Shaping a nanobody against a cyclic nucleotide-binding domain-containing protein

The target was a protein annotated as containing a cyclic nucleotide-binding domain, and the chain used may be just one domain of it. The site spanned several strands and their neighboring loops, with a mixture of charged, polar and hydrophobic side chains.

Target sequence: MAGKFVISKGNDGKSYFVLKAGNGEVILQSQGYSSQSACENGIESVRKNSQDDGRFEKKTAKDGRFYFGLNASNGQQIGKSQMYKSESGRNNGISSVARNAPDAKVVEE

Starting nanobody: EVQLVESGGGLVQAGGSLRLSCVASGIIEGYNVMAWYRQPPGNERDWVATIVNGDIDYADSVKGRFTVSRDNAKNTLYLQMNSLEPEDTATYYCWDFRNDIWGQGTLVTVSS

All structures and binding outcomes here were computed, and none was measured. Residues are numbered sequentially along each chain, without an antibody numbering scheme. Every mutation was made in the binder, and each round was compared with the template, meaning the best design up to that point.

Round 1 tried Asp55→Gly in CDR2, where the aspartate formed salt bridges with the target's Lys4 and Lys20. With glycine, the binder was predicted to hold the target less firmly. It could not be placed with confidence, so its contacts are unknown, but the missing charge is a plausible cause.

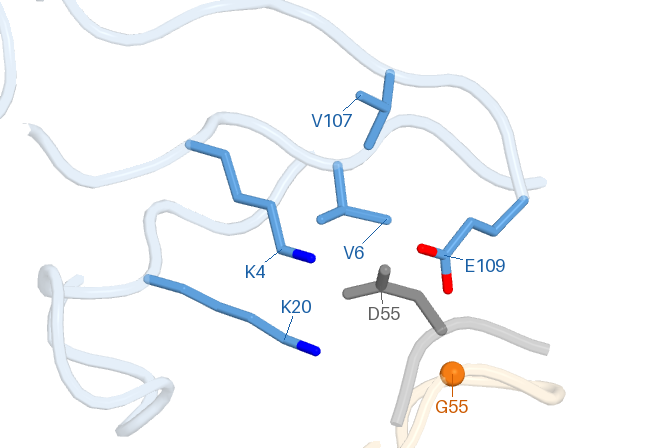
Asp55→Gly near target Lys4, Val6, Lys20 and Glu109, with the old side chain gray, the new one orange and target residues blue. Here and below, any dashes link polar atoms that lie close in one sampled model; the text goes by what most predictions agree on, which may be fewer bonds.

Round 2 tried Asp57→Asn, at another CDR2 aspartate paired with the same target lysines. Predicted binding went down against the template. Again the pose was uncertain. Asparagine keeps the shape but drops the charge, which suggests that the charge mattered.

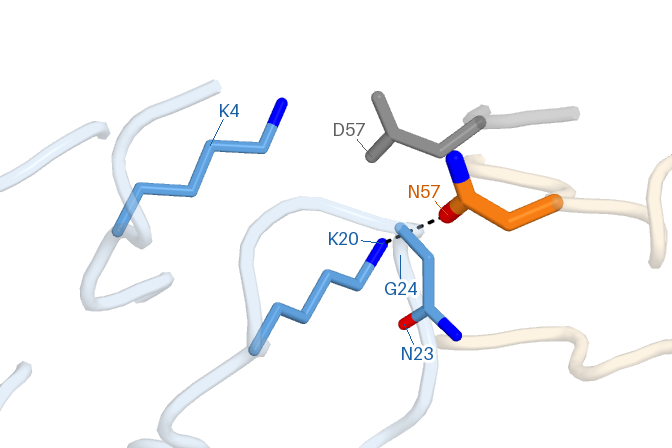
Asp57→Asn near target Lys4, Lys20 and Gly24.

Round 3 made Tyr31→Asn in CDR1, replacing a ring that hydrogen-bonded to target Ser8 and lay against Tyr16 and Val18. Predicted affinity was gained, and this became the template. Asparagine kept the Ser8 bond and the Tyr16 contact, while the binder's Thr50 reached target Lys20. A smaller residue may have let the binder seat better.

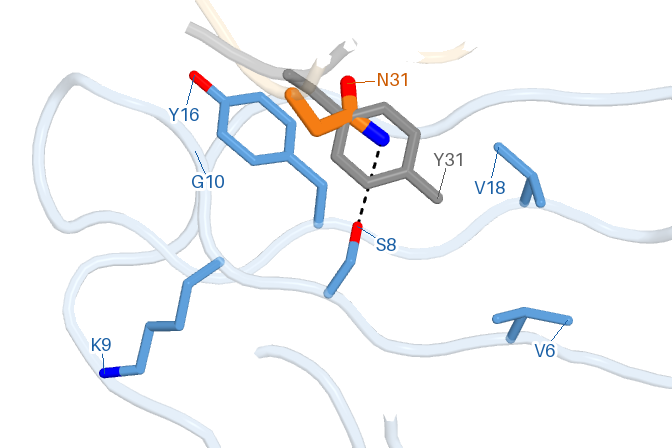
Tyr31→Asn near target Ser8, Tyr16 and Val18.

Round 4 tried Phe97→His in CDR3, where the ring rested on target Val26. With histidine, the modelled hold was far weaker. No reliable pose emerged, but a smaller, more polar ring is probably a poor partner for valine.

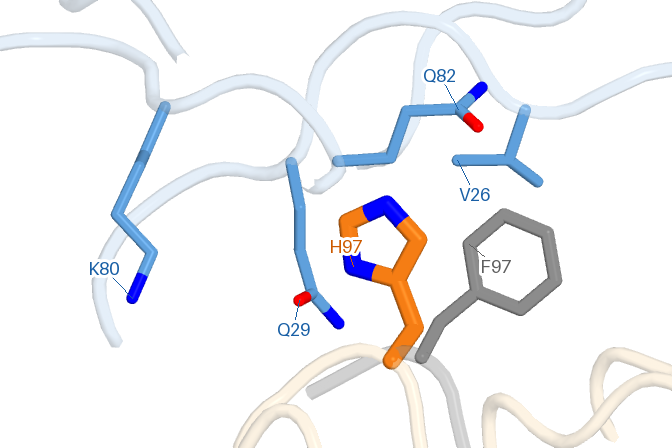
Phe97→His near target Val26, Gln29 and Gln82.

Round 5 combined Val33→Ala/Asn53→Gly/Arg98→Tyr, one in each CDR. Val33 had grazed target Val18 and Val26, Asn53 had bonded to the backbone of target Glu109, and Arg98 had touched target Tyr16 and bonded to the Ser30 backbone. Predicted binding rose, and all three were carried forward. Ala33 and Gly53 made only faint contact, Tyr98 stayed against Tyr16, and the binder's Asn31 switched from target Ser8 to Gln29. No single mutation can be given the credit.

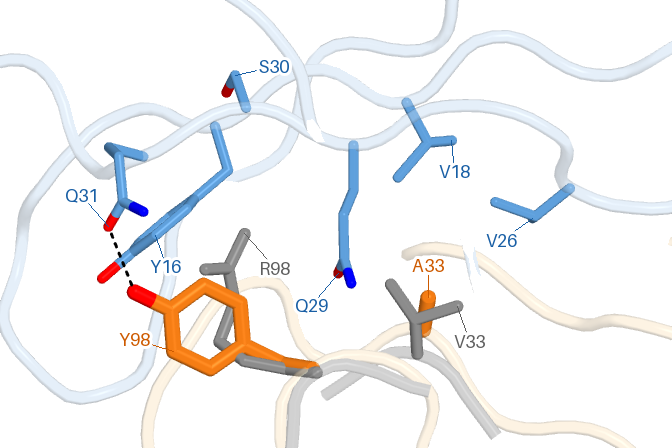
Arg98→Tyr and Val33→Ala near target Tyr16, Val18, Val26 and Ser30.

Round 6 tried Phe97→His on this template, where the phenylalanine touched target Val26 and bonded through its backbone to Gln29. Much of the predicted affinity was lost. Histidine kept both interactions, although CDR1 lost contacts with target Lys9, Asn11 and Gln29. A contact can evidently persist in name while the chemistry behind it suits less well.

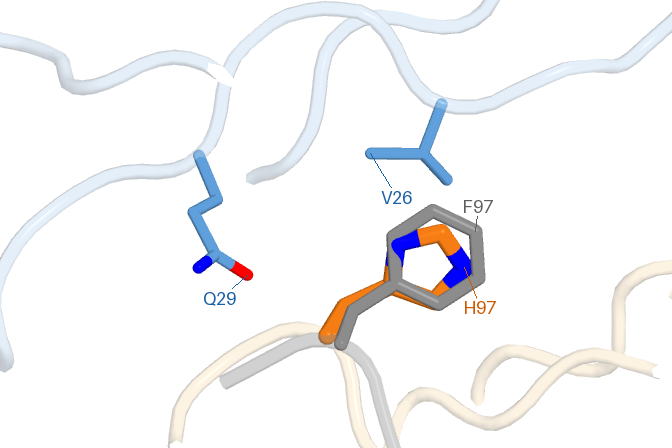
Phe97→His near target Val26 and Gln29.

Round 7 tested Gly30→Met, at a CDR1 position that brushed target Gly10, Asn11 and Tyr16. The binder was expected to grip less firmly. Methionine found no stable partner, the loop's bonds to Asn11 were rearranged, and the binder's Asn31 left Tyr16. The side chain probably forced the loop to shift.

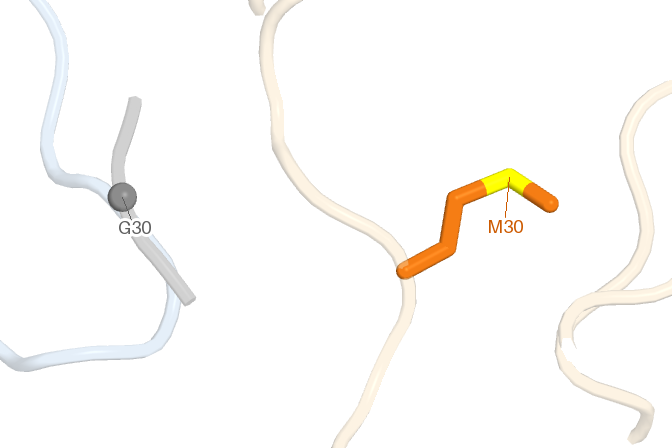
Gly30→Met, with the old binder overlaid on the new pose and no target residue close enough to draw.

Round 8 made Asp100→Tyr in CDR3, where the aspartate had a salt bridge with target Arg65. Computed binding went up, giving a new template. Tyrosine lay against target Lys80, Gln82 and Met83 and hydrogen-bonded to the Ser81 backbone, while the binder's Tyr98 gained backbone bonds to target Gln29 and Lys80. This broad contact apparently outweighed the salt bridge, perhaps because exposed charge pairs compete with water.

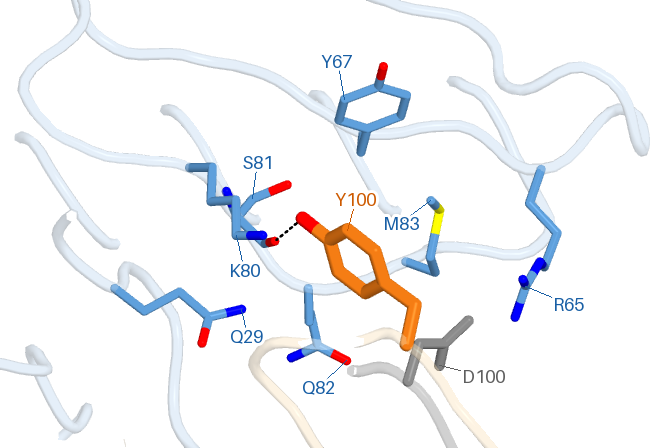
Asp100→Tyr near target Arg65, Lys80, Ser81, Gln82 and Met83.

Round 9 tried Tyr100→Asn, exchanging the ring that spanned target Lys80 to Met83. Predicted affinity fell as a result. Asparagine touched only Met83, and the binder's Tyr98 no longer leaned on Lys80. The short side chain seemed unable to cover the patch.

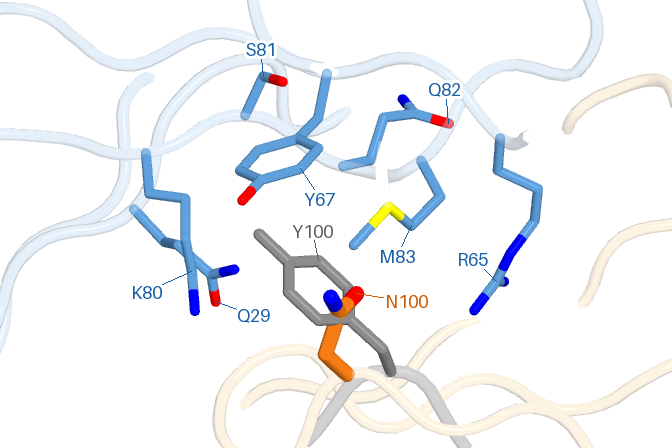
Tyr100→Asn near target Lys80, Ser81, Gln82 and Met83.

Round 10 combined Ala33→Val/Tyr98→Leu/Tyr100→Asp. Ala33 had skimmed target Val18, Tyr98 had lain against target Tyr16 and Lys80, and Tyr100 had covered the Lys80 to Met83 stretch. With these, the binder was predicted to hold far less firmly. Val33 made only light contact, Leu98 touched target Gln29, and Asp100 regained the Arg65 salt bridge. Losing both rings probably hurt, though the effects cannot be separated here.

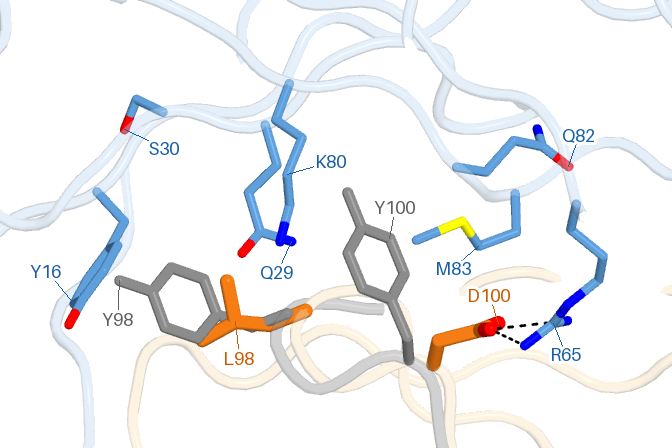
Tyr98→Leu and Tyr100→Asp near target Tyr16, Gln29, Arg65 and Lys80.

Round 11 tested Asn32→Phe in CDR1, where asparagine hydrogen-bonded to target Asn11. Modelled binding dropped below the template's. Phenylalanine still touched Asn11, but its ring cannot make that bond, which likely explains the drop.

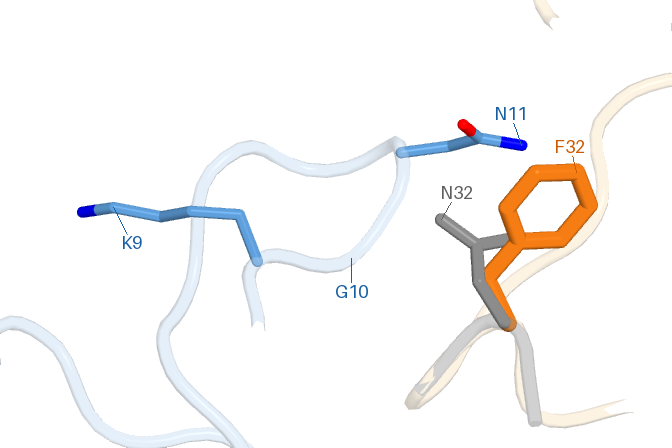
Asn32→Phe near target Lys9, Gly10 and Asn11.

Round 12 made Phe97→Tyr, at the ring beside target Val26 and Gln29. Predicted affinity increased, and the mutation joined the template. Tyrosine kept the earlier interactions and also reached target Gln82. Its hydroxyl may suit that polar edge while the ring still covers the valine.

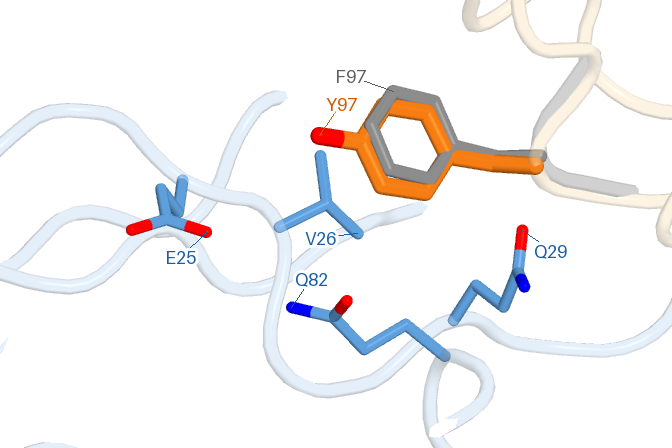
Phe97→Tyr near target Val26, Gln29 and Gln82.

Round 13 tried Thr50→Tyr in CDR2, where threonine sat in light contact with target Lys20 and Gly24 to Val26. The predicted hold became far weaker. The pose was unreliable, so crowding by the large ring is only a reasonable guess.

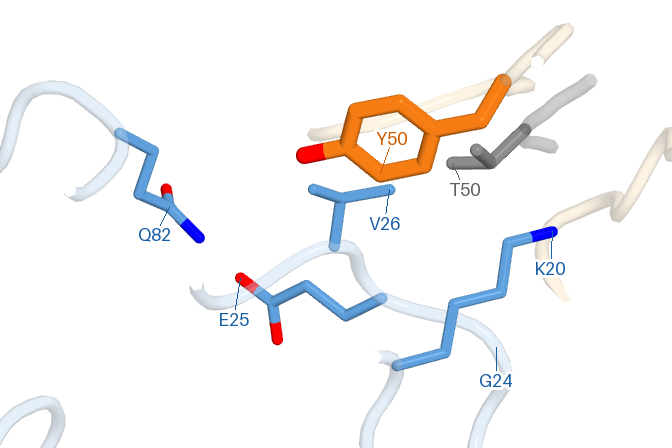
Thr50→Tyr near target Lys20, Gly24, Glu25 and Val26.

Round 14 tested Asp55→Gln. The aspartate paired with target Lys4 and Lys20 but also sat near the like-charged Glu109. Computed binding went sharply down. Glutamine hydrogen-bonded to Lys4 and touched Glu109, but the salt bridges were gone. Together with the glycine result, this suggests that attraction to the lysines outweighed any repulsion.

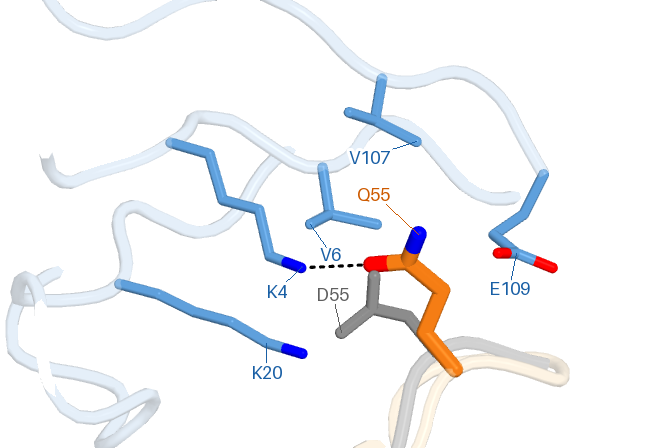
Asp55→Gln near target Lys4, Lys20 and Glu109.

Round 15 tried Tyr97→Trp, at the ring touching target Val26 and Gln82. Some predicted affinity was lost. Tryptophan reached further, adding target Leu28 and Ser81, but its backbone bond to Gln29 disappeared, as did the salt bridge between binder Glu44 and target Lys85. CDR2 also lost contact with target Val6, so the bulkier ring may have shifted the whole binder.

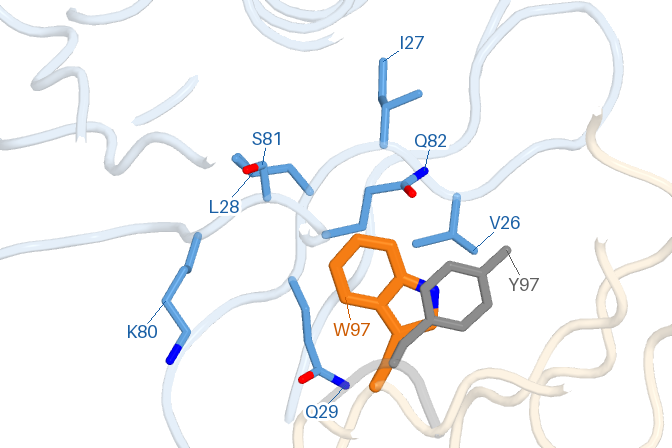
Tyr97→Trp near target Val26, Leu28, Gln29, Ser81 and Gln82.

Round 16 tested Tyr100→Phe, where tyrosine covered target Lys80, Gln82 and Met83 and bonded to the Ser81 backbone. With phenylalanine, the expected grip weakened. The ring kept its neighbors and added target Tyr67, but the Ser81 bond vanished and the binder's Tyr98 lost its packing against Lys80. The hydroxyl therefore seemed to contribute.

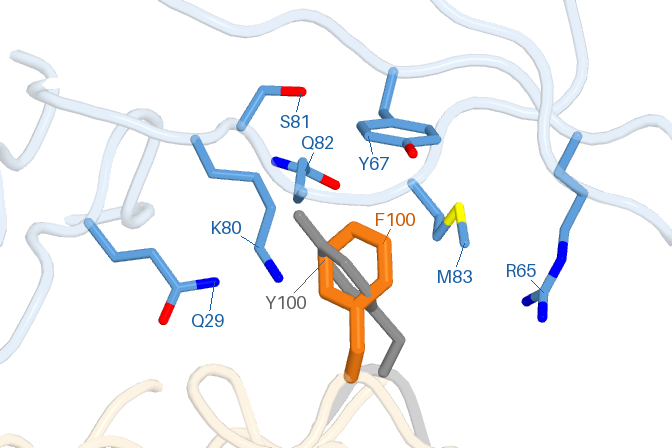
Tyr100→Phe near target Tyr67, Lys80, Ser81, Gln82 and Met83.

Round 17 tried Gly30→Asn, at the glycine lying lightly against target Gly10, Asn11 and Tyr16. Predicted binding fell far below the template's. Asparagine pressed against Gly10 and Tyr16, while the binder's Asn31 lost both Tyr16 and Gln29. As with methionine, adding a side chain appeared to displace that neighbor.

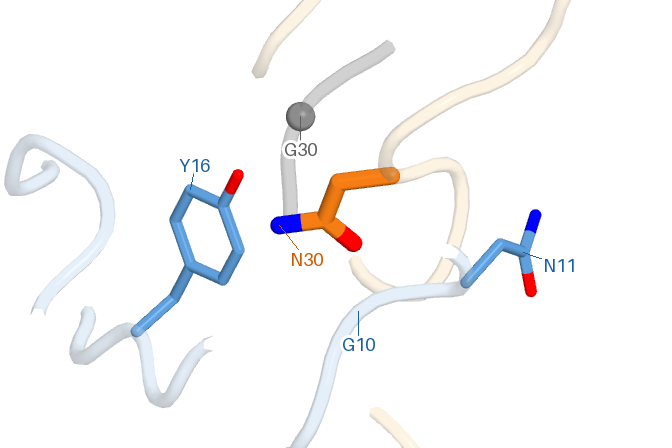
Gly30→Asn near target Gly10, Asn11 and Tyr16.

Round 18 tested Tyr100→Asp alone, at the ring spanning target Lys80 to Met83. A large loss of predicted affinity followed. Aspartate touched only Met83, with no Arg65 salt bridge this time, and the binder's Tyr98 again stopped leaning on Lys80. Like asparagine, it was probably too short and polar to replace the ring.

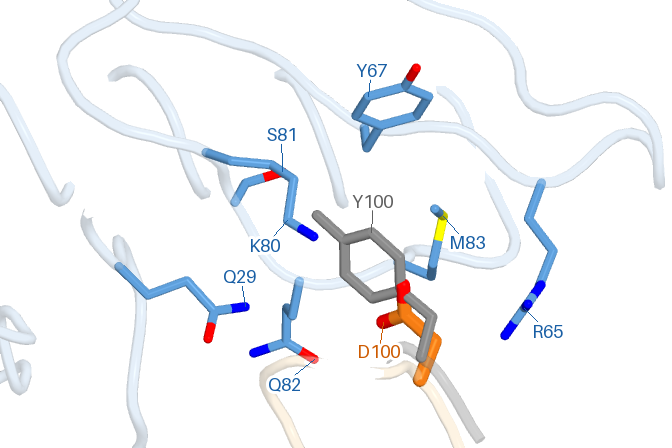
Tyr100→Asp near target Arg65, Lys80, Gln82 and Met83.

The best design was the round 12 template, carrying Tyr31→Asn/Val33→Ala/Asn53→Gly/Phe97→Tyr/Arg98→Tyr/Asp100→Tyr. It was predicted to bind far better than the starting nanobody, and its interface was modelled with confidence.

Final nanobody: EVQLVESGGGLVQAGGSLRLSCVASGIIEGNNAMAWYRQPPGNERDWVATIVGGDIDYADSVKGRFTVSRDNAKNTLYLQMNSLEPEDTATYYCWDYYNYIWGQGTLVTVSS

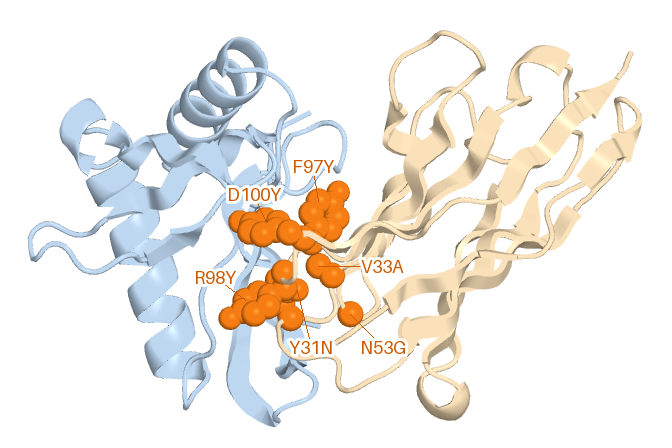
The final complex, with the target pale blue, the binder pale orange and side chains that differ from the start as orange spheres.

Against this target, the predictions favor acidic residues at binder positions 55 and 57, facing target Lys4 and Lys20, and tyrosines in CDR3. Tyrosine at 97 covers target Val26 and Gln82, where histidine and tryptophan both did worse. Tyrosine at 100 offers a ring to the target's Lys80 to Met83 stretch and a hydrogen bond to the Ser81 backbone. Tyr98 lies against target Tyr16 and Lys80, though it was never tested alone. The framework's Trp47 and Glu44 also meet the target but were not varied.

In CDR1, the predictions favor glycine at 30 and small polar residues at 31 and 32, near target Tyr16, Gln29 and Asn11. They argue against neutralizing the CDR2 aspartates, putting large rings at 32 or 50, and trading the tyrosine at 100 for a short polar residue, even one that could pair with target Arg65.